The target is a putative acetyltransferase, or possibly one domain of it, and the binder is a nanobody of 114 residues.

Target sequence: MDLLIKQTSMEDFRITENITREAFWNVYKPGCNEHLVLHNLRKSQSNIKELDLVAFYNDQIVGHIISTKAMVVDSQYKEYEVLCVGPLSVLPNFQKKGIGGRLLKESIEIARSLGFRGMILFGNPDYYHRFGFRNAKEFEITTKDFQNFEPFMALELFEKAFIDVRGRFIEDESFNVNEDELNEFEKQFPYKEKQITDTQLKM

Starting nanobody: QVQLVESGGGLVQVGGSLRLSCVVSGSSFSFYIVGWYRQAPGKRREMVADITGKGVTNYAGSVKGRFTISRDNAKKTSYLQMNNVKPEDTGVYYCRLLSVKGYWGQGTQVTVSS

A model of the two together, with the target as the first chain:
């Protein structure tokens, strides 16, 4: 596999938004909003250009990952900087070839080299455990509503990075998508049919 | 642009009651945790209470049982009901949206007199 991972250049931003749209379309709801999340994260003060990465397969961009600044707020209201991972996207025809894992590993190594203490995400535990992610409850890190559940996971980037980091995870406001904004943004993309699927039944 | 405006401060007697309001504009209010903080002269700003978009509340031990935080998402407003106030409740009260960027109001003065 001839795979090259690079920092995303501005000329490829729309390509990565389309990849994200394709990867998430109809997965969690009819349609998706993750491409608008990506669009807005790049305009946020939480943006970290070094953690906006594309995967090239034979000169074609087929995958993308972004990680952005977030925080954990403890019971004393002290704030600790962490990273929020996502979206992570691979074009459907290129999935299950290890491309997502390569993107994630590269993102982890860059985040470690930049001195960040840890990464937090929502994702399938069967996938993320092999990269060292563990349930966030093991670190006493909760959602903003004081909840834990299986997909809520965290990774220490150095030994005991979370030893004193406990509390509520707060991600960038770009993850809160306005539906009217999404409908307007969708006008910039080709029509794609929204469908109800088995992956959406509990949502 | 996100703006937070507190109101309802003033003079209140020990044991009395006062209701503070925080009106938020320029945001998707229901997304944010809204917090109330206070600062007495010469002291650090401290959390009083906060409330999530779904209505889950959290209180500092010094005010638990006396203060009640609430929110009206339709009016983009949070309320802090202060009952049985004590001299140590005197200070400037601020509302805040807990976020990476951090949004604060200008504050409203509460003075508890004997």
């Amino acid at each position: 596999m001839d795979l090259l991972i690079k920092q995303t250049s501005m000329e490829d931003f729309r390509i990565t938004e389309n990849i994200t749209r394709e990867a998430f379309w109809n997965v969690y709801k009819p349609g998706c909003n993750e491409h608008l999340v990506l669009h807005n994260l790049r305009k946020s003060q939480s943006n970290i250009k070094e953690l906006d990465l594309v995967a090239f397969y034979n000169d074609q961009i087929v995958g993308h990952i972004i990680s952005t600044k977030a925080m954990v707020v403890d019971s004393q209201y002290k704030e600790y900087e962490v990273l929020c991972v996502g979206p992570l996207s691979v074009l459907p025809n290129f999935q299950k070839k290890g491309i997502g894992g390569r993107l994630l590993k590269e993102s982890i190594e860059i985040a470690r080299s930049l001195g960040f203490r840890g990464m937090i995400l929502f994702g399938n535990p069967d996938y993320y455990h092999r990269f060292g992610f563990r349930n966030a409850k093991e670190f006493e890190i909760t959602t903003k509503d004081f909840q834990n559940f299986e997909p809520f996971m965290a990774l220490e980037l150095f030994e005991k990075a979370f030893i004193d980091v406990r509390g509520r995870f707060i991600e960038d406001e770009s993850f809160n998508v306005n539906e009217d904004e999404l409908n307007e943004f969708e006008k910039q993309f080709p029509y794609k049919e929204k469908q109800i699927t088995d992956t959406q039944l509990k949502m | 642009q996100v703006q937070l405006v507190e109101s309802g401060g003033g003079l209140v007697q020990v044991g009395g009651s006062l209701r503070l309001s925080c009106v938020v504009s320029g945001s998707s209010f229901s997304f944010y945790i809204v917090g109330w903080y206070r600062q007495a002269p010469g002291k650090r700003r401290e959390m009083v209470a906060d409330i999530t978009g779904k209505g889950v509340t959290n209180y500092a031990g010094s005010v638990k049982g006396r203060f009640t935080i609430s929110r009206d998402n339709a009016k983009k407003t949070s309320y802090l009901q202060m009952n049985n106030v004590k001299p140590e409740d005197t200070g400037v009260y601020y509302c805040r949206l807990l976020s990476v960027k951090g949004y604060w109001g200008q504050g409203t003065q509460v003075t508890v007199s004997s």

Numbering runs sequentially along each chain and follows no antibody scheme. The site on the target spans strands carrying Ala70, Met71, Tyr77, Glu79, Arg168 and Ile170, a loop of Lys144, Asp145 and Phe146, and helical Glu173 with Asn176 nearby. Every structure and every effect on binding here is computed, from a model's judgment of the interface, and none is measured.

Each variant is compared with the parent sequence, the best design up to that point. Edits are always in the nanobody, and the residues they contact are the target's.

We begin with Ile33Phe in CDR1 and Val100Arg in CDR3. Ile33 rests against the target's Lys144, and Val100 against Ala70. The variant ranks far worse. The model cannot place it with confidence, so there are no new contacts to read. Both edits enlarge a side chain at the interface, which makes crowding plausible, but this pair cannot tell us which is responsible.

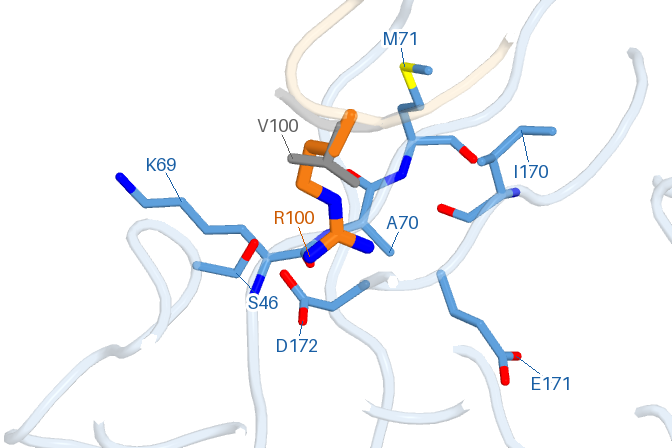
Val100Arg, laid onto the parent's pose near Ala70, Ile170 and Glu171, with the old side chain gray, the new one orange and target residues blue. The close-ups each come from a single predicted structure, whose polar contacts are dashed; a bond that most other predictions lack is treated as absent in the text.

Next come Tyr32Ser in CDR1 and Asn58Leu in CDR2. Tyr32 lies against Glu173 and hydrogen-bonds to it, while Asn58 hydrogen-bonds to Tyr77 and leans on Phe146. The pair is predicted to be tolerated, ranking about level with the parent sequence, which stays. Ser32 only grazes Glu173, and the nanobody's Phe31 and Tyr103 lose their contacts with that glutamate too. Meanwhile Leu58 packs against Tyr77 and Ile33 reaches Ile170, so new nonpolar contacts may offset the losses.

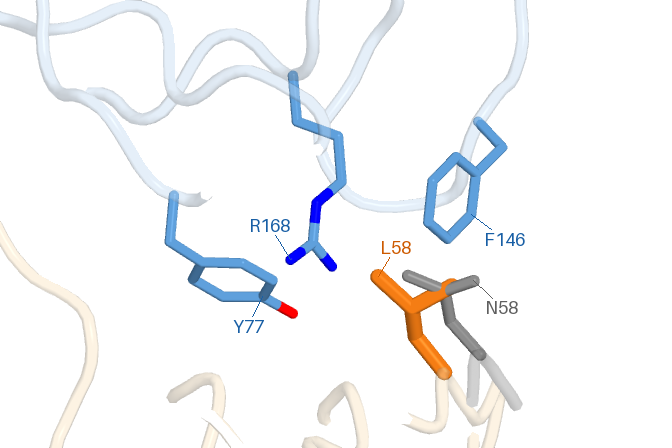
Asn58Leu beside the target's Tyr77, Phe146 and Arg168.

Now take Ile33Trp with Arg96Asn. Ile33 sits on Lys144, and Arg96, in CDR3, forms a salt bridge with Glu79. This combination is predicted to be severely damaging. No reliable pose emerges. Tryptophan is much bulkier than isoleucine, and a short, neutral asparagine cannot make a salt bridge, so either edit could be the cause.

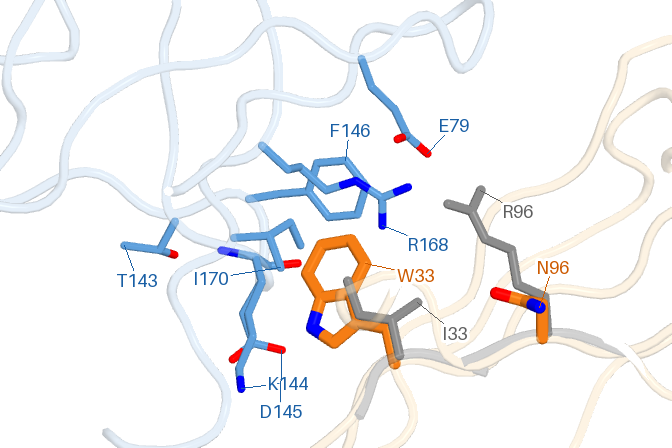
Ile33Trp and Arg96Asn, laid onto the parent's pose, with the target's Glu79, Lys144, Arg168 and Ile170.

Ile33Lys and Val56Asn replace the side chain touching Lys144 and a CDR2 valine that packs against Phe146. The result ranks far worse, and its placement is again uncertain. A lysine at 33 would bring positive charge near the target's Lys144 and Arg168, while asparagine is a less natural partner for a phenyl ring than valine. Both explanations are reasonable, and we cannot separate them.

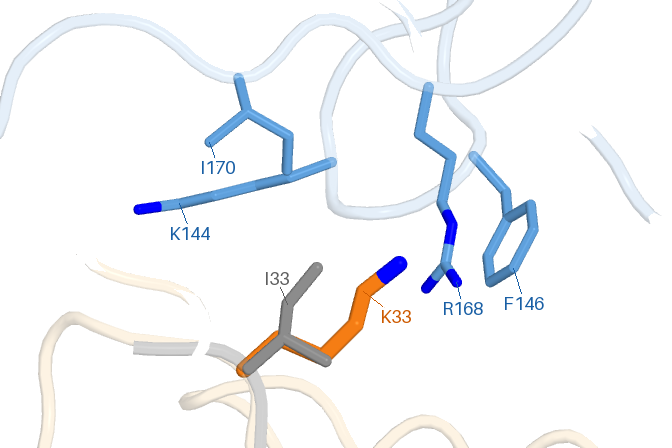
Ile33Lys, laid onto the parent's pose, among Lys144, Phe146, Arg168 and Ile170.

Ser28Asn changes a CDR1 residue that only brushes Asn176. The ranking is essentially unchanged, and the parent sequence is kept. Asn28 brushes Asn176 just as lightly, which suggests a position at the rim where either small polar side chain will do.

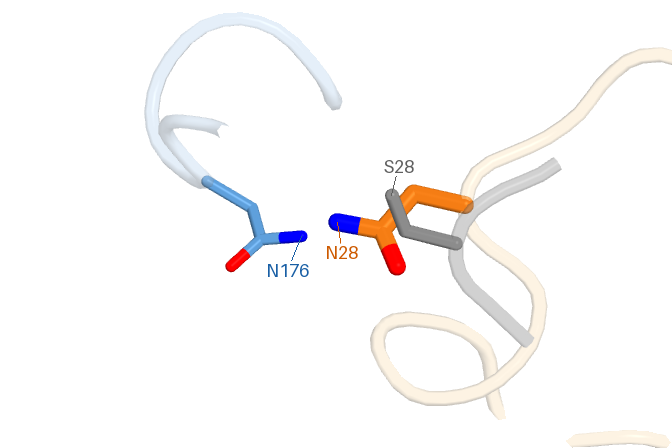
Ser28Asn next to the target's Asn176.

Further along CDR1 we have Phe31Gln. The ring of Phe31 lies against Glu173 and Asn176, and its backbone hydrogen-bonds to Lys144. This variant ranks worse. Gln31 turns its contacts to Asn176, packing there and hydrogen-bonding through both backbone and side chain. The links to Lys144 and Glu173 are gone, and Tyr103 no longer packs on Glu173. The new hydrogen bonds apparently do not make up for a broad ring that helps seat the loop.

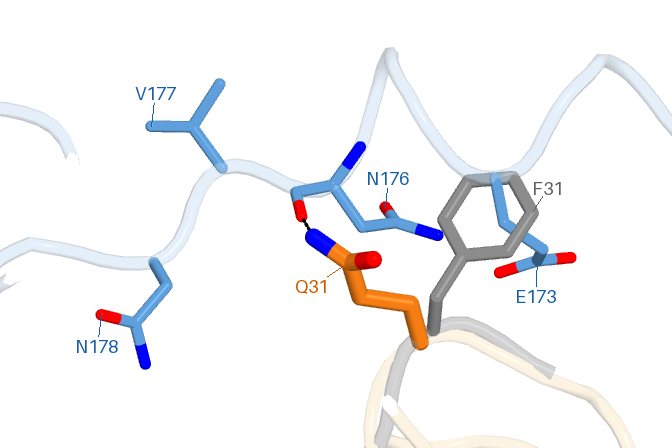
Phe31Gln, with the old binder laid onto the new pose, near Glu173, Asn176, Val177 and Asn178.

In CDR3, Tyr103Ser replaces a tyrosine that both packs against Glu173 and hydrogen-bonds to it. The edit is predicted to be damaging. Ser103 makes no lasting contact with the target, and Val100 comes away from Ala70. Serine keeps a hydroxyl but lacks the reach. Since the Tyr32Ser and Asn58Leu variant lost Tyr103's contacts at no net cost, the ring may also matter as a support for CDR3.

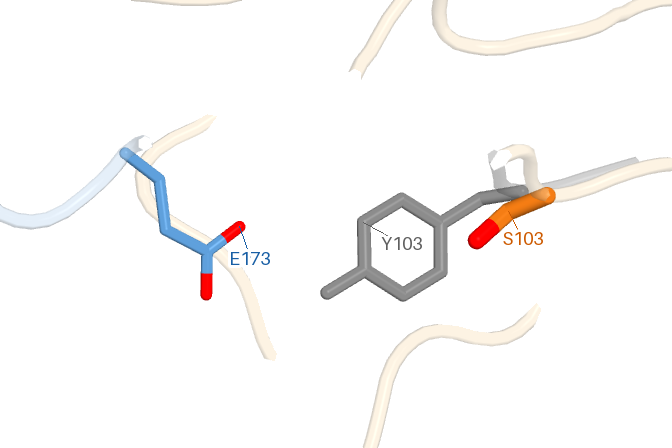
Tyr103Ser and the target's Glu173.

Also in CDR3 is Ser99Asn, at a residue in only glancing contact with Met71 and Ile170. It ranks far worse, and the model finds no convincing way to dock it. The serine's faint contacts do not explain so large an effect. Perhaps there is no room for a bigger polar group by these nonpolar residues, or the loop cannot keep its shape.

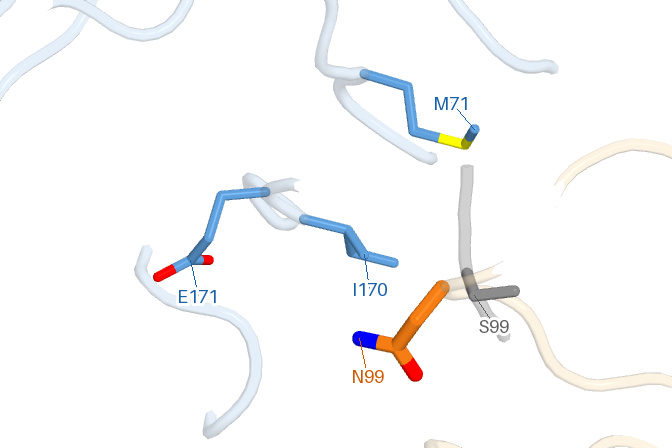
Ser99Asn near Met71, Ile170 and Glu171.

The next variant combines Tyr32Ser with Val56Ser, so it alters the tyrosine bonded to Glu173 and the valine resting on Phe146. It ranks worse than the parent sequence. Ser32 keeps a hydrogen bond to Glu173, while Ser56 leaves Phe146 to touch and hydrogen-bond with Asp145. Ile33 gains contact with Ile170, but Phe31 loses its links to Lys144 and Glu173, and the nanobody's Asp50 loses its hydrogen bond to Tyr77. Tyr32Ser was tolerated in different company, so suspicion falls on the loss of valine, although that edit is not tested alone.

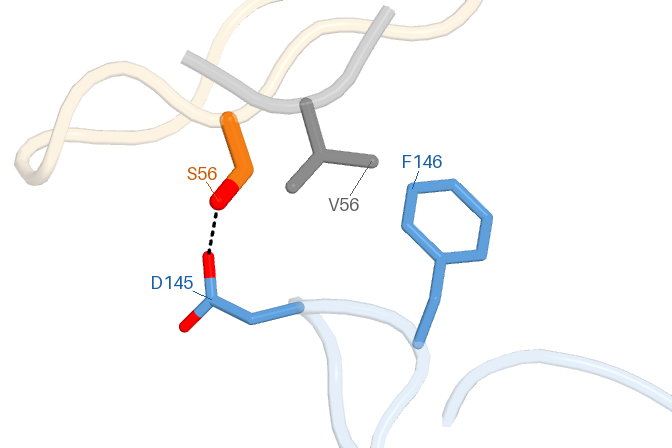
Val56Ser beside Asp145 and Phe146.

Lys54Arg exchanges one positive side chain for another in CDR2, where the lysine just reaches Asp145. It is predicted to be tolerated, with no real change in rank, and is not carried forward. Arg54 packs against Asp145 and forms a salt bridge with it. Such a bridge may be worth little if it is exposed to water, which competes for both charges.

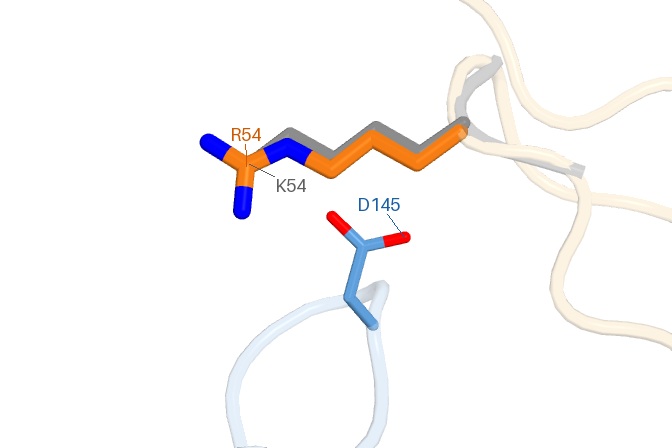
Lys54Arg and the target's Asp145.

Leu98Ile changes a CDR3 residue that lightly touches Met71, Tyr77, Arg168 and Ile170. This one ranks better and becomes the parent sequence. Ile98 packs properly against Tyr77. The two side chains have the same size and nonpolar character, so the gain probably comes from shape: isoleucine branches closer to the backbone, which may present its surface better to the ring.

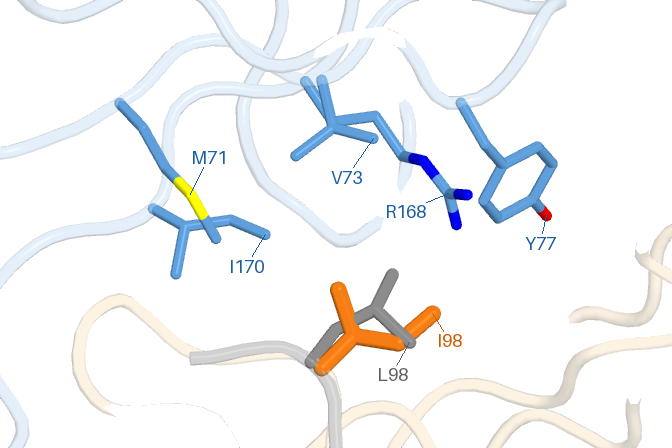
Leu98Ile among Met71, Val73, Tyr77, Arg168 and Ile170.

On this background we try Ile33Phe alone. Ile33 now lies against both Lys144 and Arg168. The edit is predicted to be severely damaging, with no trustworthy pose. Here the phenylalanine is enough by itself, so it could also account for the result with Val100Arg. Together with the tryptophan and lysine variants, this suggests a tight space suited to a compact, uncharged side chain.

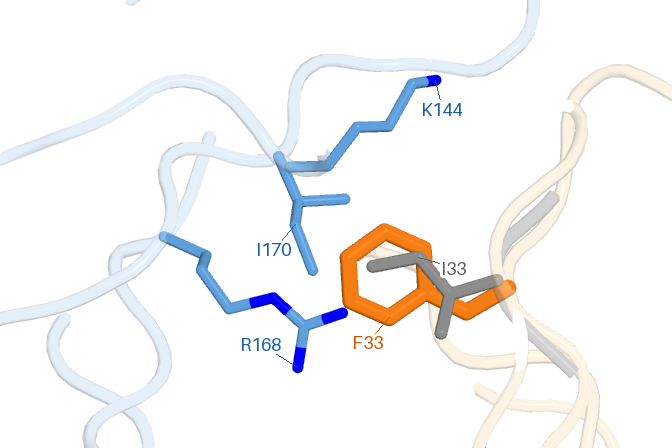
Ile33Phe, with the target's Lys144, Arg168 and Ile170.

Asn58Asp comes paired with Ser99Gly. In the parent sequence, Asn58 hydrogen-bonds to Tyr77, and Ser99 skims Met71 and Ile170. The pair is predicted to be advantageous, and both edits are carried forward. Asp58 loses the hydrogen bond and only grazes Tyr77 and Phe146, while Gly99 is in faint contact, as the serine was. Elsewhere, Phe31 gains packing on Asp172 and Val100 on Glu171. Glycine may let CDR3 settle more closely, but this variant alone cannot assign the credit.

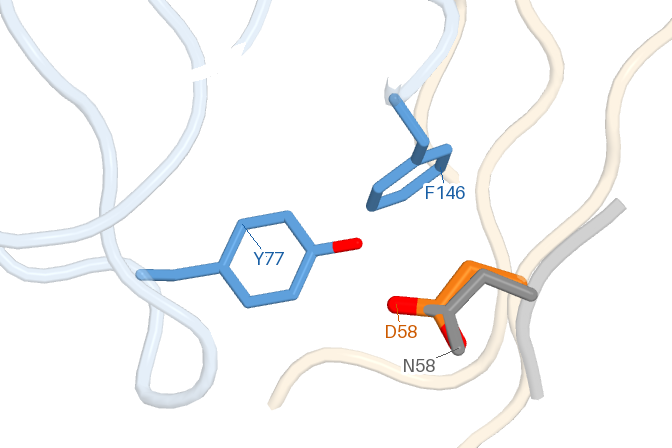
Asn58Asp beside Tyr77 and Phe146.

Asp58Asn then reverses one of those edits, at an aspartate making only slight contact with Tyr77 and Phe146. The variant ranks better and takes over as the parent sequence. Asn58 recovers its hydrogen bond to Tyr77. A neutral amide seems to suit this aromatic patch better than a charge, and neutral leucine was also tolerated here as part of a pair. With position 58 restored, the previous gain can be credited to Ser99Gly. A need for little bulk at 99 would also fit the result with asparagine there.

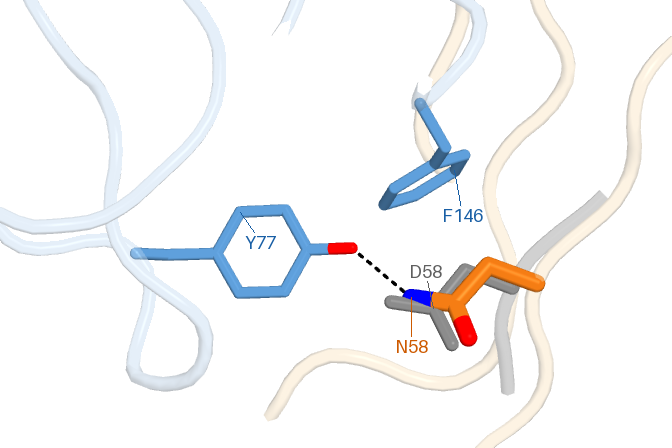
Asp58Asn beside Tyr77 and Phe146.

Arg96Leu and Ile98Pro change the arginine that bridges to Glu79 and the isoleucine packed against Tyr77. This variant ranks far worse, and the parent sequence stands. The model offers no dependable pose. Leucine removes the charge pairing, and proline restricts the backbone and may distort CDR3, so either or both could be to blame.

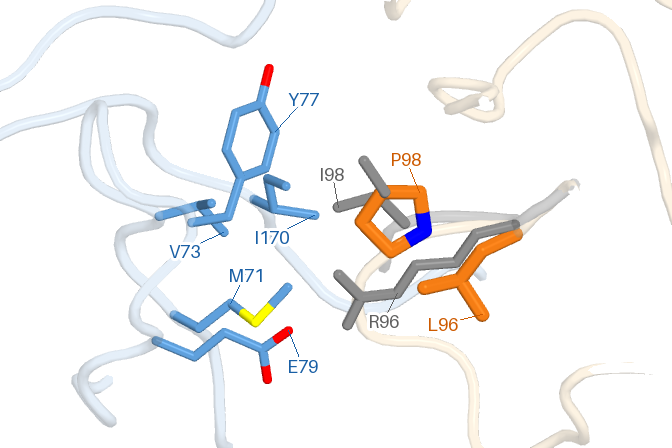
Arg96Leu and Ile98Pro, laid onto the parent's pose, near Met71, Tyr77, Glu79 and Ile170.

The best design overall is therefore the starting nanobody with Leu98Ile and Ser99Gly. It ranks far better than the start and has a confidently predicted interface, though whether it really binds is unknown.

Final sequence: QVQLVESGGGLVQVGGSLRLSCVVSGSSFSFYIVGWYRQAPGKRREMVADITGKGVTNYAGSVKGRFTISRDNAKKTSYLQMNNVKPEDTGVYYCRLIGVKGYWGQGTQVTVSS

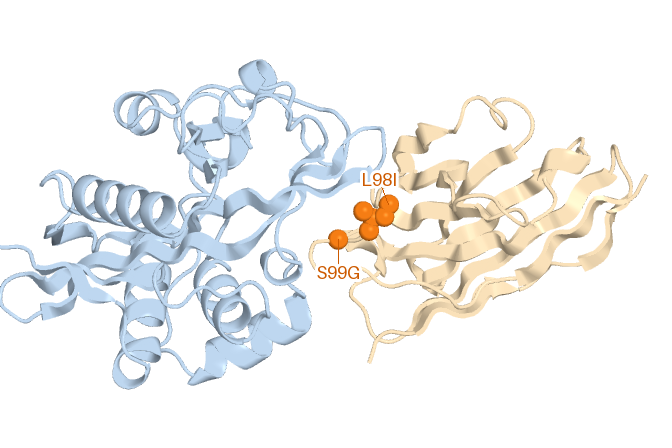
The whole final complex, with the target pale blue, the nanobody pale orange and the side chains that differ from the start as orange spheres.

So what does this target want from a binder? The predictions favor surrounding its Tyr77 with nonpolar packing from Met47 and Ile98 and hydrogen bonds from Asp50 and Asn58. Around Glu173 they favor aromatic rings, especially Phe31 and Tyr103, with Tyr32 apparently more negotiable. At the target's loop they favor compact Ile33 against Lys144, and probably nonpolar Val56 against Phe146, while Thr52 hydrogen-bonds to Asp145. Glycine is preferred at 99, next to Val100, which packs on Ala70 and Glu171. The salt bridges from Asp50 to Arg168 and from Arg96 to Glu79 look worth keeping, although Asp50 is never edited and Arg96 only alongside other changes.

The predictions argue against a large ring at 33, asparagine at 99, aspartate at 58, and trading the rings at 31 or 103 for smaller polar groups. Lysine at 33 and proline at 98 are suspect on paired evidence only. Positions 28 and 54 accept conservative edits without gain, and in these models an added hydrogen bond or salt bridge counts for less than a close fit in CDR3.